# Editing a minibinder against IscA

The target is IscA from Anaerospora, an iron-binding protein involved in Fe-S cluster assembly. The binding site spans target strands and neighboring loops, including the end of the chain.

Target sequence: MFIIEQAAAKYINARSGSVVVSLKLEPAMGGCACSARHITGSYLPVITLGPPTEPDQYNQVSIDDITVFYAPNIQPKADYPSMVIRMKKMLLWSWLEIEGAKPIASFK

Starting 66-residue minibinder: EYFASLDFDKKKNVYIFRVYDKNGNLLKRKELPKDATSVTVELSSGEIYNFDFHLEGDRLILSYSQ

Here is the predicted structure of the unmutated complex.
């Protein structure tokens, strides 16, 4: 389900021992809403240090003594065996990212 | 509220478009050619959706009409 890159695991264990993978709704608004077509919201996967405030709203799995809490709709892409949690670094900044999650949109 | 996802199946060389209800139950599954940009889906309620779609990186950009 998840693979945690060694650098990311070290970062997580030094801080919380857990992470939360959630879906952030971003409006896919392309300018004017005067068209006859309805515009949907896009979801992007985001990852933060855990634990979550309400852990019961998440699925969870333990990987190398790290607890990964994740939203129920998060799934890997069809050609990915697992999603990958990576440590990213640029100059003085470091952050966690998740790769290989299936793209999702909402509509009514 | 409904949800849609788009996957590419390398073995079949097709996109798979799926529609889910708010509880995550699969409502429809469509195989589409890799150059497809639209799909028509009829739900069990009788509602018909004409979707246009594309991917921008990890974002599914979706619009529709009825």
């Amino acid at each position: 389900m998840f693979i945690i890159e060694q650098a990311a695991a070290k970062y997580i264990n030094a801080r919380s021992g857990s992470v939360v993978v959630s879906l952030k709704l971003e409006p896919a608004m392309g300018g004017c809403a005067c068209s006859a077509r309805h515009i949907t919201g896009s979801y992007l996967p985001v990852i933060t240090l855990g634990p979550p405030t309400e852990p019961d709203q998440y699925n969870q799995v333990s990987i190398d003594d790290i607890t990964v809490f994740y939203a129920p709709n998060i799934q890997p892409k069809a050609d990915y065996p697992s999603m990958v949690i990576r440590m990213k670094k640029m100059l003085l900044w470091s952050w966690l990212e998740i790769e290989g999650a299936k793209p999702i949109a909402s509509f009514k | 509220e409904y949800f849609a996802s788009l996957d590419f199946d390398k073995k079949k060389n097709v996109y798979i478009f799926r529609v889910y209800d708010k509880n995550g139950n699969l409502l429809k599954r469509k195989e589409l050619p890799k150059d497809a940009t639209s799909v028509t889906v009829e739900l069990s309620s009788g509602e018909i959706y004409n979707f246009d779609f594309h991917l921008e990186g990890d974002r599914l950009i979706l619009s529709y009409s009825q």

All structures and outcomes here are computed, so the rankings express predicted interface quality, untested by experiment. Each variant is built on and compared with the template, the best design so far. Edited residues belong to the binder, and the partners they touch belong to the target.

## L6M and S65D

Binder Leu6 grazes target Lys102 and Pro103, while Ser65 hydrogen-bonds to Arg37. What do methionine and aspartate do here?

The pair is predicted to be tolerated, and the template stays. Asp65 forms a salt bridge with Arg37, but binder Asn50 loses its backbone bond to that arginine, perhaps cancelling any benefit.

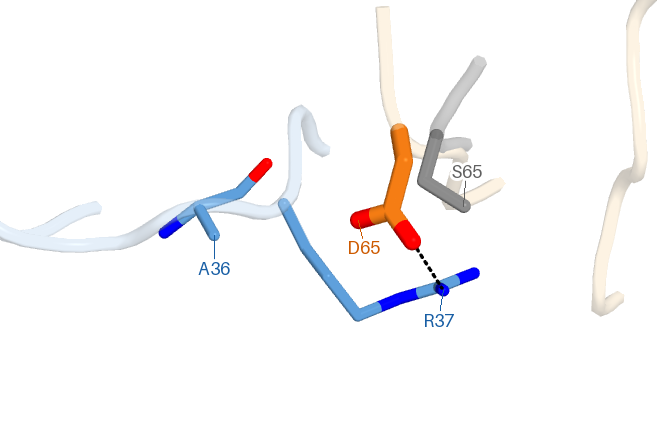
S65D beside target Ala36 and Arg37, with the old side chain gray, the new one orange and target residues blue. Each close-up shows one of several predicted models, with close polar atoms joined by dashes; some don't hold up in repeat predictions, and the text doesn't count them.

## F3I and S63Q

Phe3 rests against target Tyr43, Ile104 and Ser106, and the Ser63 backbone bonds to Arg37. Does replacing them matter?

The rank is about level, so neither edit is kept. Ile3 reaches the same three residues, suggesting that a ring is optional. Gln63 trades the Arg37 bond for contact with Ile39.

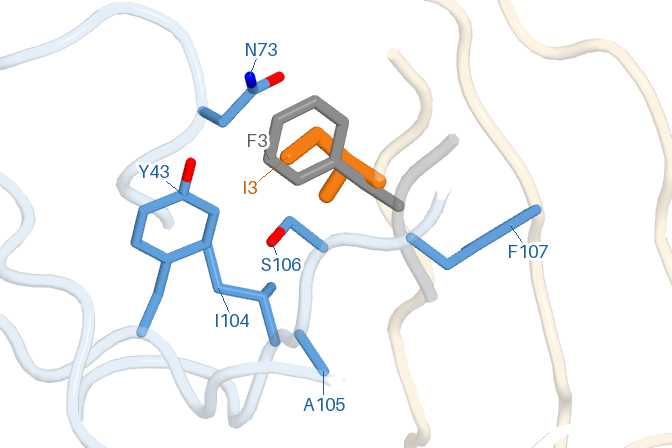
F3I near target Tyr43, Ile104 and Ser106.

## Y2R and R18E

Tyr2 pairs its backbone with target Phe107, and Arg18 lies near Lys102. How do arginine at 2 and glutamate at 18 fare?

They bring a predicted gain, and this variant becomes the template. Arg2 preserves the Phe107 contacts, while Glu18 forms a salt bridge with Lys102. Turning repulsion into attraction is a plausible reason, though the edits arrive together.

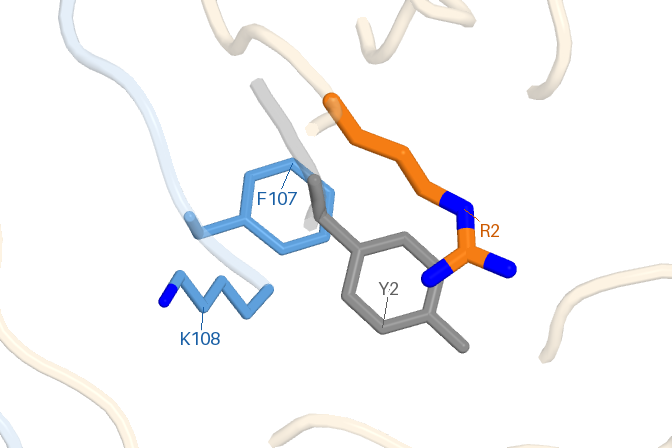
Y2R beside target Phe107 and Lys108.

## D52Y and L60Y

Asp52 makes a salt bridge with target Arg37. Leu60, on the sixth strand, contacts Pro103, Ile104 and Ala105 and bonds through its backbone to Ser42. Can tyrosines stand in?

The variant ranks lower and is dropped. Tyr52 touches Arg37 without pairing charges, and Tyr60 finds no lasting contact, possibly because its ring is too large for the leucine's place.

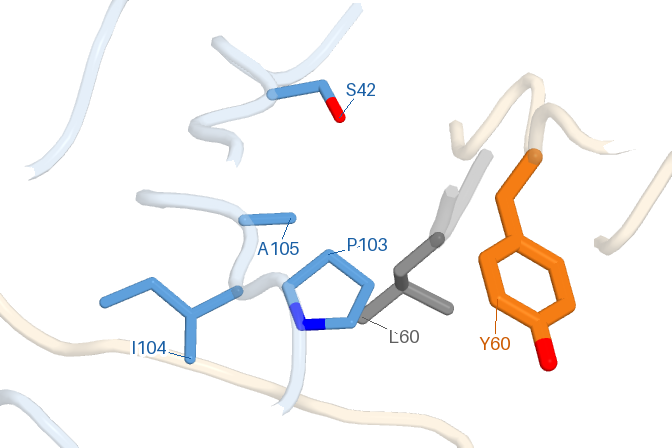
L60Y near target Ser42, Pro103, Ile104 and Ala105.

## E1S and N50D

Glu1 hydrogen-bonds to target Tyr43 and Ser106, and the Asn50 backbone to Arg37. What follows from serine and aspartate?

The prediction hardly moves, and the template stands. Ser1 gives up both bonds, suggesting that they matter little, while Asp50 retains the backbone bond.

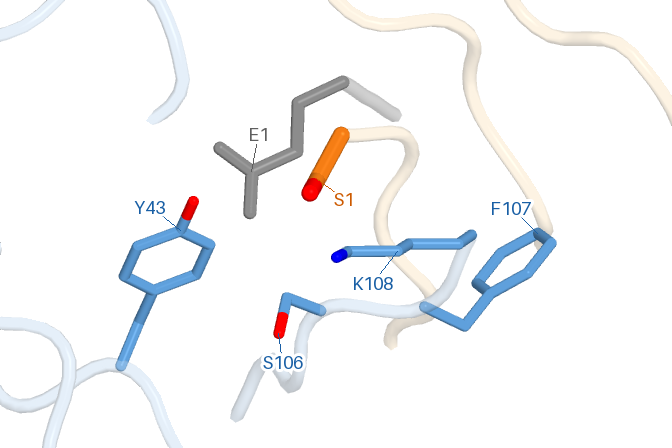
E1S near target Tyr43 and Ser106.

## Y49W and L55K

On the fifth strand, Tyr49 lies against target Phe107 and Lys108, bonding to the latter's backbone, and Leu55 meets Pro103. How do tryptophan and lysine compare?

The modelled interaction gets weaker. Trp49 keeps the packing but loses the bond, and Lys55 only brushes Pro103. Either loss could be responsible, and both edits are discarded.

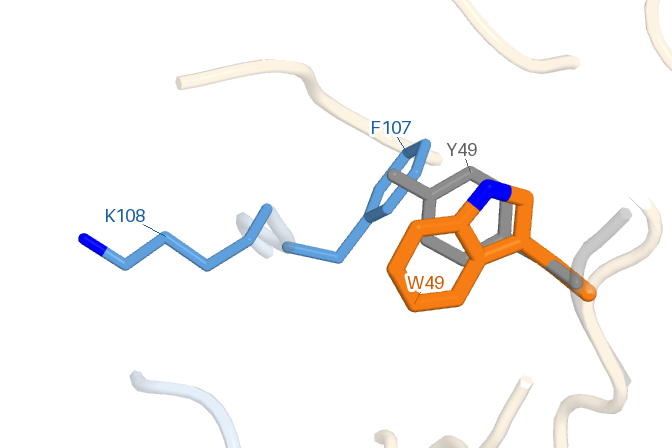
Y49W beside target Phe107 and Lys108.

## E18I and S63V

Glu18 pairs with target Lys102, while Ser63 touches Ile39 and bonds through its backbone to Arg37. What if both become hydrophobic?

The result is a predicted loss. Ile18 cannot form the salt bridge. Val63 merely rests against Arg37, which also loses its bonds to binder Asn50 and Ser65. These charged target residues probably prefer polar partners.

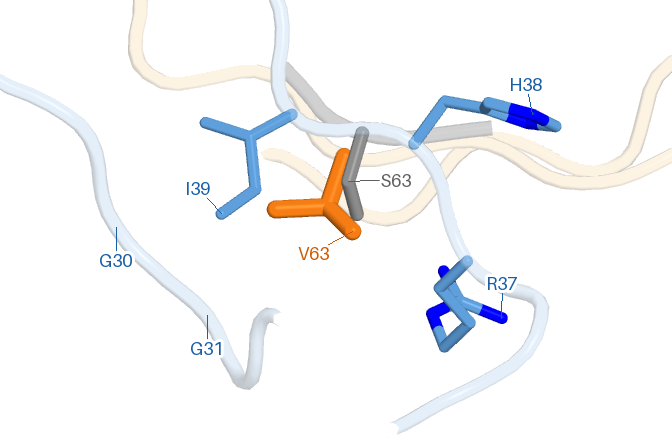
S63V near target Arg37, His38 and Ile39.

## R2N and S65E

Arg2 pairs its backbone with target Phe107, and Ser65 bonds to Arg37. Do asparagine and glutamate shift the ranking?

It stays about the same, as does the template. Asn2 maintains the pairing, and Glu65 makes a salt bridge with Arg37 that seems worth no more than serine's hydrogen bond.

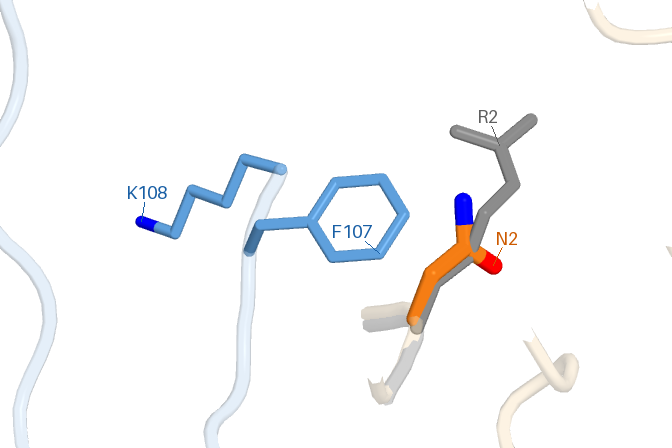
R2N beside target Phe107 and Lys108.

## K22I and F51N

Lys22, in a loop, skims target Asn73, and Phe51 sits against Phe107. What comes of isoleucine and asparagine?

The combination is predicted to be damaging. Ile22 remains peripheral. Asn51 still touches Phe107 and adds a bond to the Lys108 backbone, but this may not repay the loss of contact between two aromatic rings. Binder Tyr49 also loses its Lys108 bond.

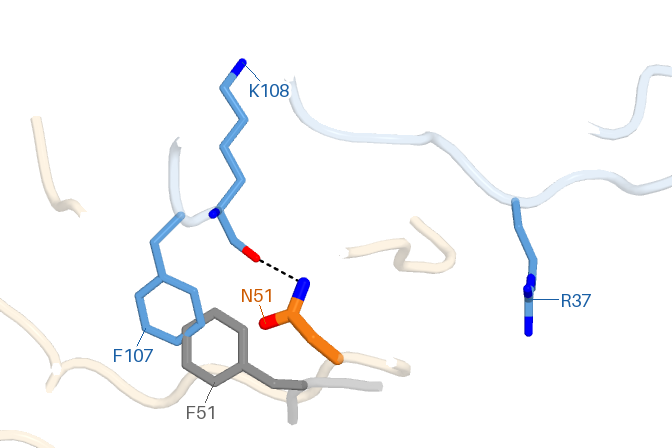
F51N near target Arg37, Phe107 and Lys108.

## R2Y and N50T

Arg2 and Asn50 use their backbones to bond to target Phe107 and Arg37, respectively. What happens with tyrosine and threonine?

Both are predicted to be tolerated, without displacing the template. Tyr2 holds the Phe107 contacts. Thr50 has no persistent partner, so the bond it surrenders appears dispensable.

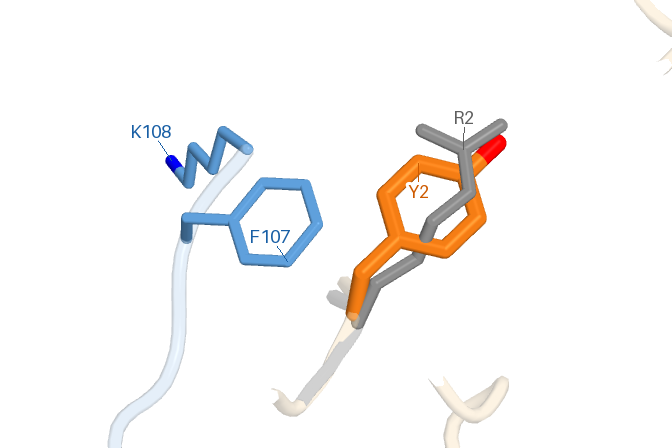
R2Y beside target Phe107 and Lys108.

## N50W and L55W

The Asn50 backbone bonds to target Arg37, and Leu55 leans on Pro103. How does the fifth strand fare with two tryptophans?

This variant ranks lower. Trp50 scarcely reaches Arg37, although Trp55 still meets Pro103. The salt bridge from binder Asp58 to target Lys77 disappears, as does binder Phe3's contact with target Tyr43, hinting that the added bulk shifts the fit.

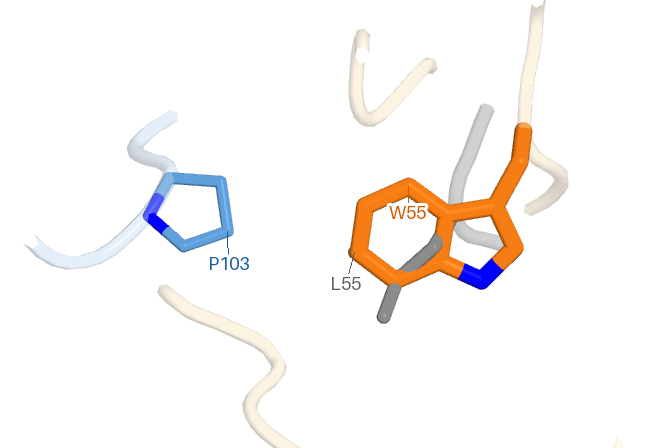
L55W beside target Pro103.

## R2K and S65E

Arg2 lies along target Phe107, and Ser65 hydrogen-bonds to Arg37. What do lysine and glutamate change?

There is no clear predicted gain or loss, and the template remains. Lys2 keeps the backbone pairing, which likely depends little on the side chain, and Glu65 again forms a salt bridge with Arg37.

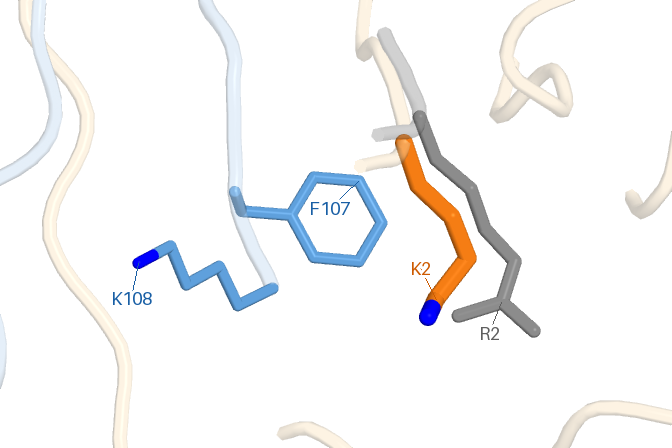
R2K beside target Phe107 and Lys108.

## A4G and E18K

Ala4 pairs its backbone with target Ala105 and touches Phe107, while Glu18 bridges to Lys102. What is the effect of glycine and lysine?

The modelled interaction weakens. Gly4 keeps the pairing but has no methyl group for Phe107, and Lys18 puts a positive charge beside Lys102. Both may contribute, even though binder Asp7 regains a salt bridge to that lysine.

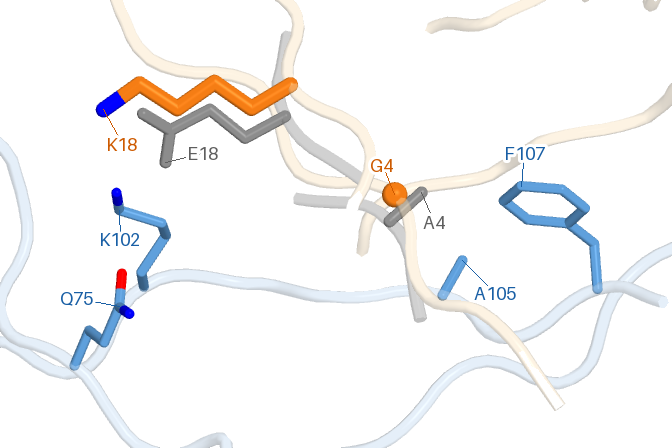
A4G and E18K near target Lys102, Ala105 and Phe107.

## D7W and F51Y

Asp7 touches target Lys77, Ala78 and Lys102 and bonds to the Ala78 backbone. Phe51 contacts Phe107. How do larger side chains do?

They produce a predicted loss. Trp7 gives up Lys77 and the Ala78 bond, while Tyr51 keeps Phe107 and adds a bond to the Lys108 backbone. Poorer contact with the target loop may be the cause, but neither edit is tested alone.

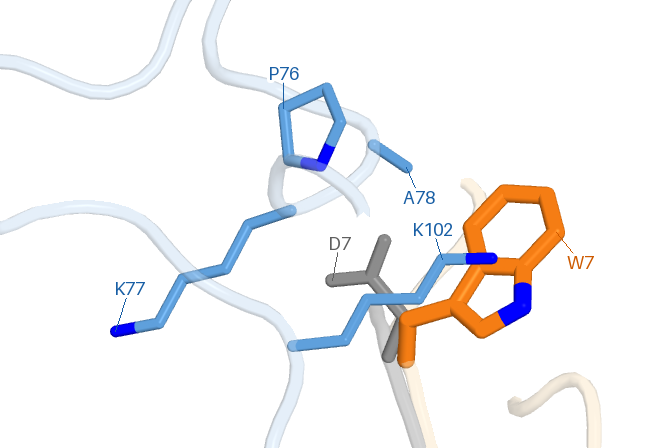
D7W near target Lys77, Ala78 and Lys102.

## A4Q and L60D

Ala4 meets target Ala105 and Phe107, and Leu60 covers Pro103, Ile104 and Ala105. Can polar side chains serve here?

The variant ranks far lower. It cannot be placed reliably on the target, so there are no new contacts to read. Burying a charge at 60 or crowding position 4 could each disrupt this nonpolar patch.

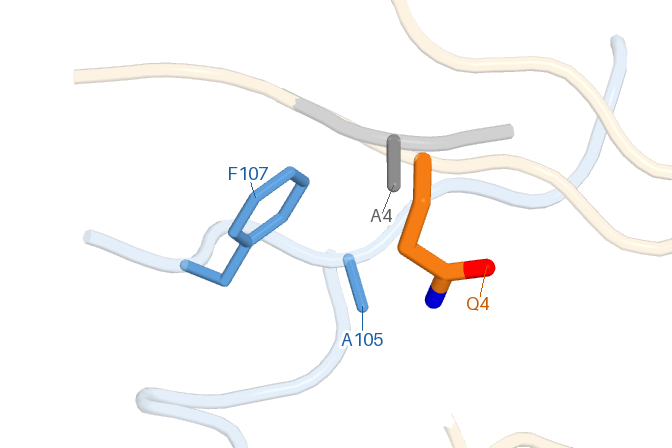
A4Q beside target Ala105 and Phe107.

## R2Y and K22E

Arg2 pairs with target Phe107, and Lys22 lightly touches Asn73. What do tyrosine and a charge reversal bring?

The edits are predicted to be tolerated but are not carried forward. Tyr2 preserves the pairing, and Glu22 only grazes Pro72 and Asn73, probably too lightly for its charge to count.

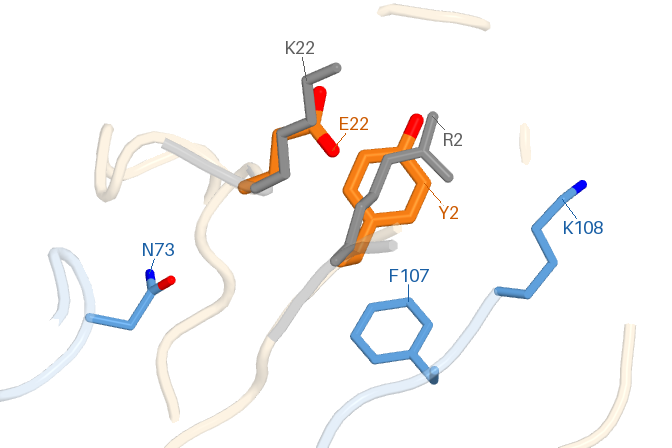
R2Y and K22E near target Asn73, Phe107 and Lys108.

## R59L and Y64R

On the sixth strand, Arg59 forms a salt bridge with target Glu26. Tyr64 pairs its backbone with His38, contacts His38, Thr40 and Phe107, and bonds to the Lys108 backbone. Where do leucine and arginine leave the design?

It ranks higher and becomes the template. Leu59 nestles against Glu26, Met29, Ser42, Tyr43 and Leu44. Arg64 bonds to His38 and Lys108 but loses the backbone pairing and the Thr40 and Phe107 contacts. The broader packing at 59 plausibly outweighs those losses.

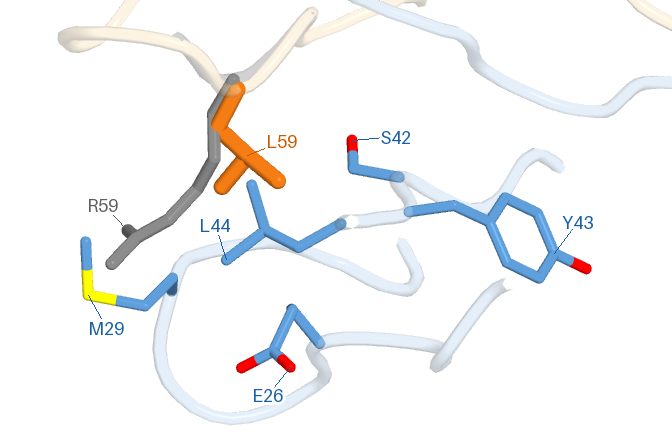
R59L among target Glu26, Met29, Ser42, Tyr43 and Leu44.

## F3Y and L60V

Phe3 now touches target Tyr43, Asn73, Ile104 and Ser106. Leu60 still spans Pro103 to Ala105 and bonds to Ser42. What do an added hydroxyl and a shorter side chain do?

The predicted loss is large. Tyr3 lets go of Tyr43, and Val60 loses all of leucine's contacts, merely brushing Met29. Hydrophobicity alone seems insufficient at 60, where reach and shape probably matter too.

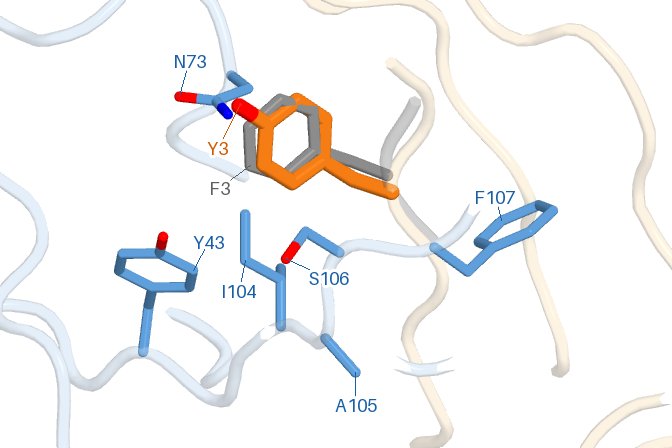
F3Y near target Tyr43, Asn73, Ile104 and Ser106.

## D9S and R64Y

Asp9, on the first strand, has no stable partner, while Arg64 bonds to target His38 and Lys108. How does serine fare alongside a return to tyrosine?

The pair is predicted to be advantageous and is kept. Ser9 hydrogen-bonds to target Asp79, as do the backbones of binder Lys10 and Lys11, although Lys10 loses its salt bridge. Tyr64 recovers the His38 pairing and its packing against Thr40 and Phe107. Removing a negative charge near Asp79 and restoring the ring may both help.

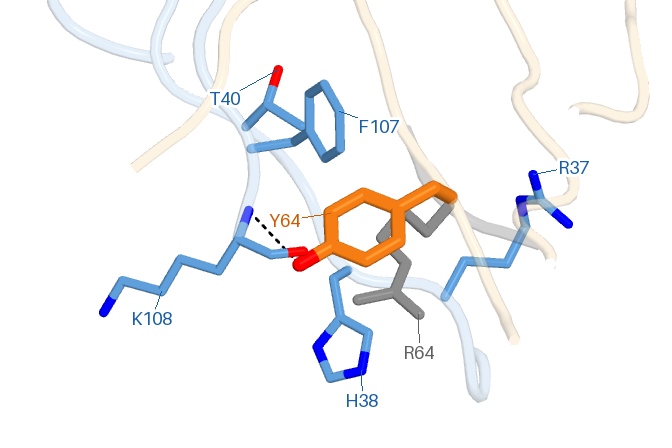
R64Y near target His38, Thr40, Phe107 and Lys108.

## What this target wants

The best design carries Y2R, D9S, R18E and R59L. It ranks far higher than the start, and its interface is predicted with confidence.

Final sequence: ERFASLDFSKKKNVYIFEVYDKNGNLLKRKELPKDATSVTVELSSGEIYNFDFHLEGDLLILSYSQ

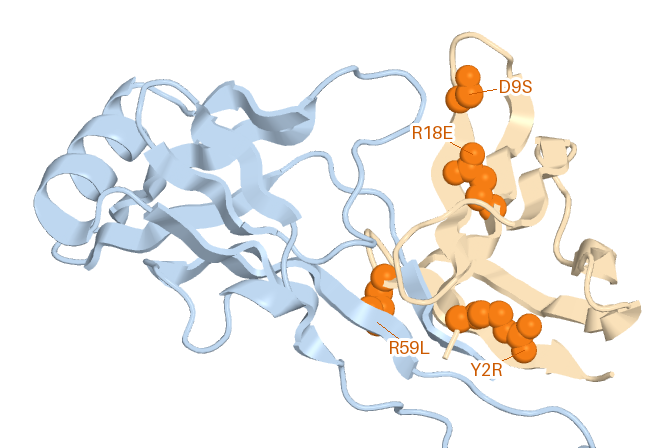
The final complex, with the target pale blue, the binder pale orange and side chains that differ from the start as orange spheres.

The predictions favor two binder strands that pair backbones with the target: the first along target Pro103, Ala105 and Phe107, and the sixth along His38 and Thr40. Nonpolar packing supports them. Binder Leu60 covers target Pro103 to Ala105, binder Leu55 and Leu59 extend the packing, and a hydrophobic residue at 3 meets target Tyr43. Target Phe107 is surrounded by the binder's small Ala4 and its rings at 49, 51 and 64.

Around this core, the predictions favor glutamate at binder position 18 facing target Lys102, serine at 9 facing target Asp79, and polar or acidic partners for target Arg37. Binder position 2 accepts varied side chains, and 65 takes serine or an acid.

Because the edits come in pairs, individual causes remain inferences. Still, every variant that replaces binder Leu60, Ala4, Phe51, Leu55 or Glu18 ranks lower. The predictions argue against reshaping that core, putting charge into it, or facing target Lys102 with another positive charge.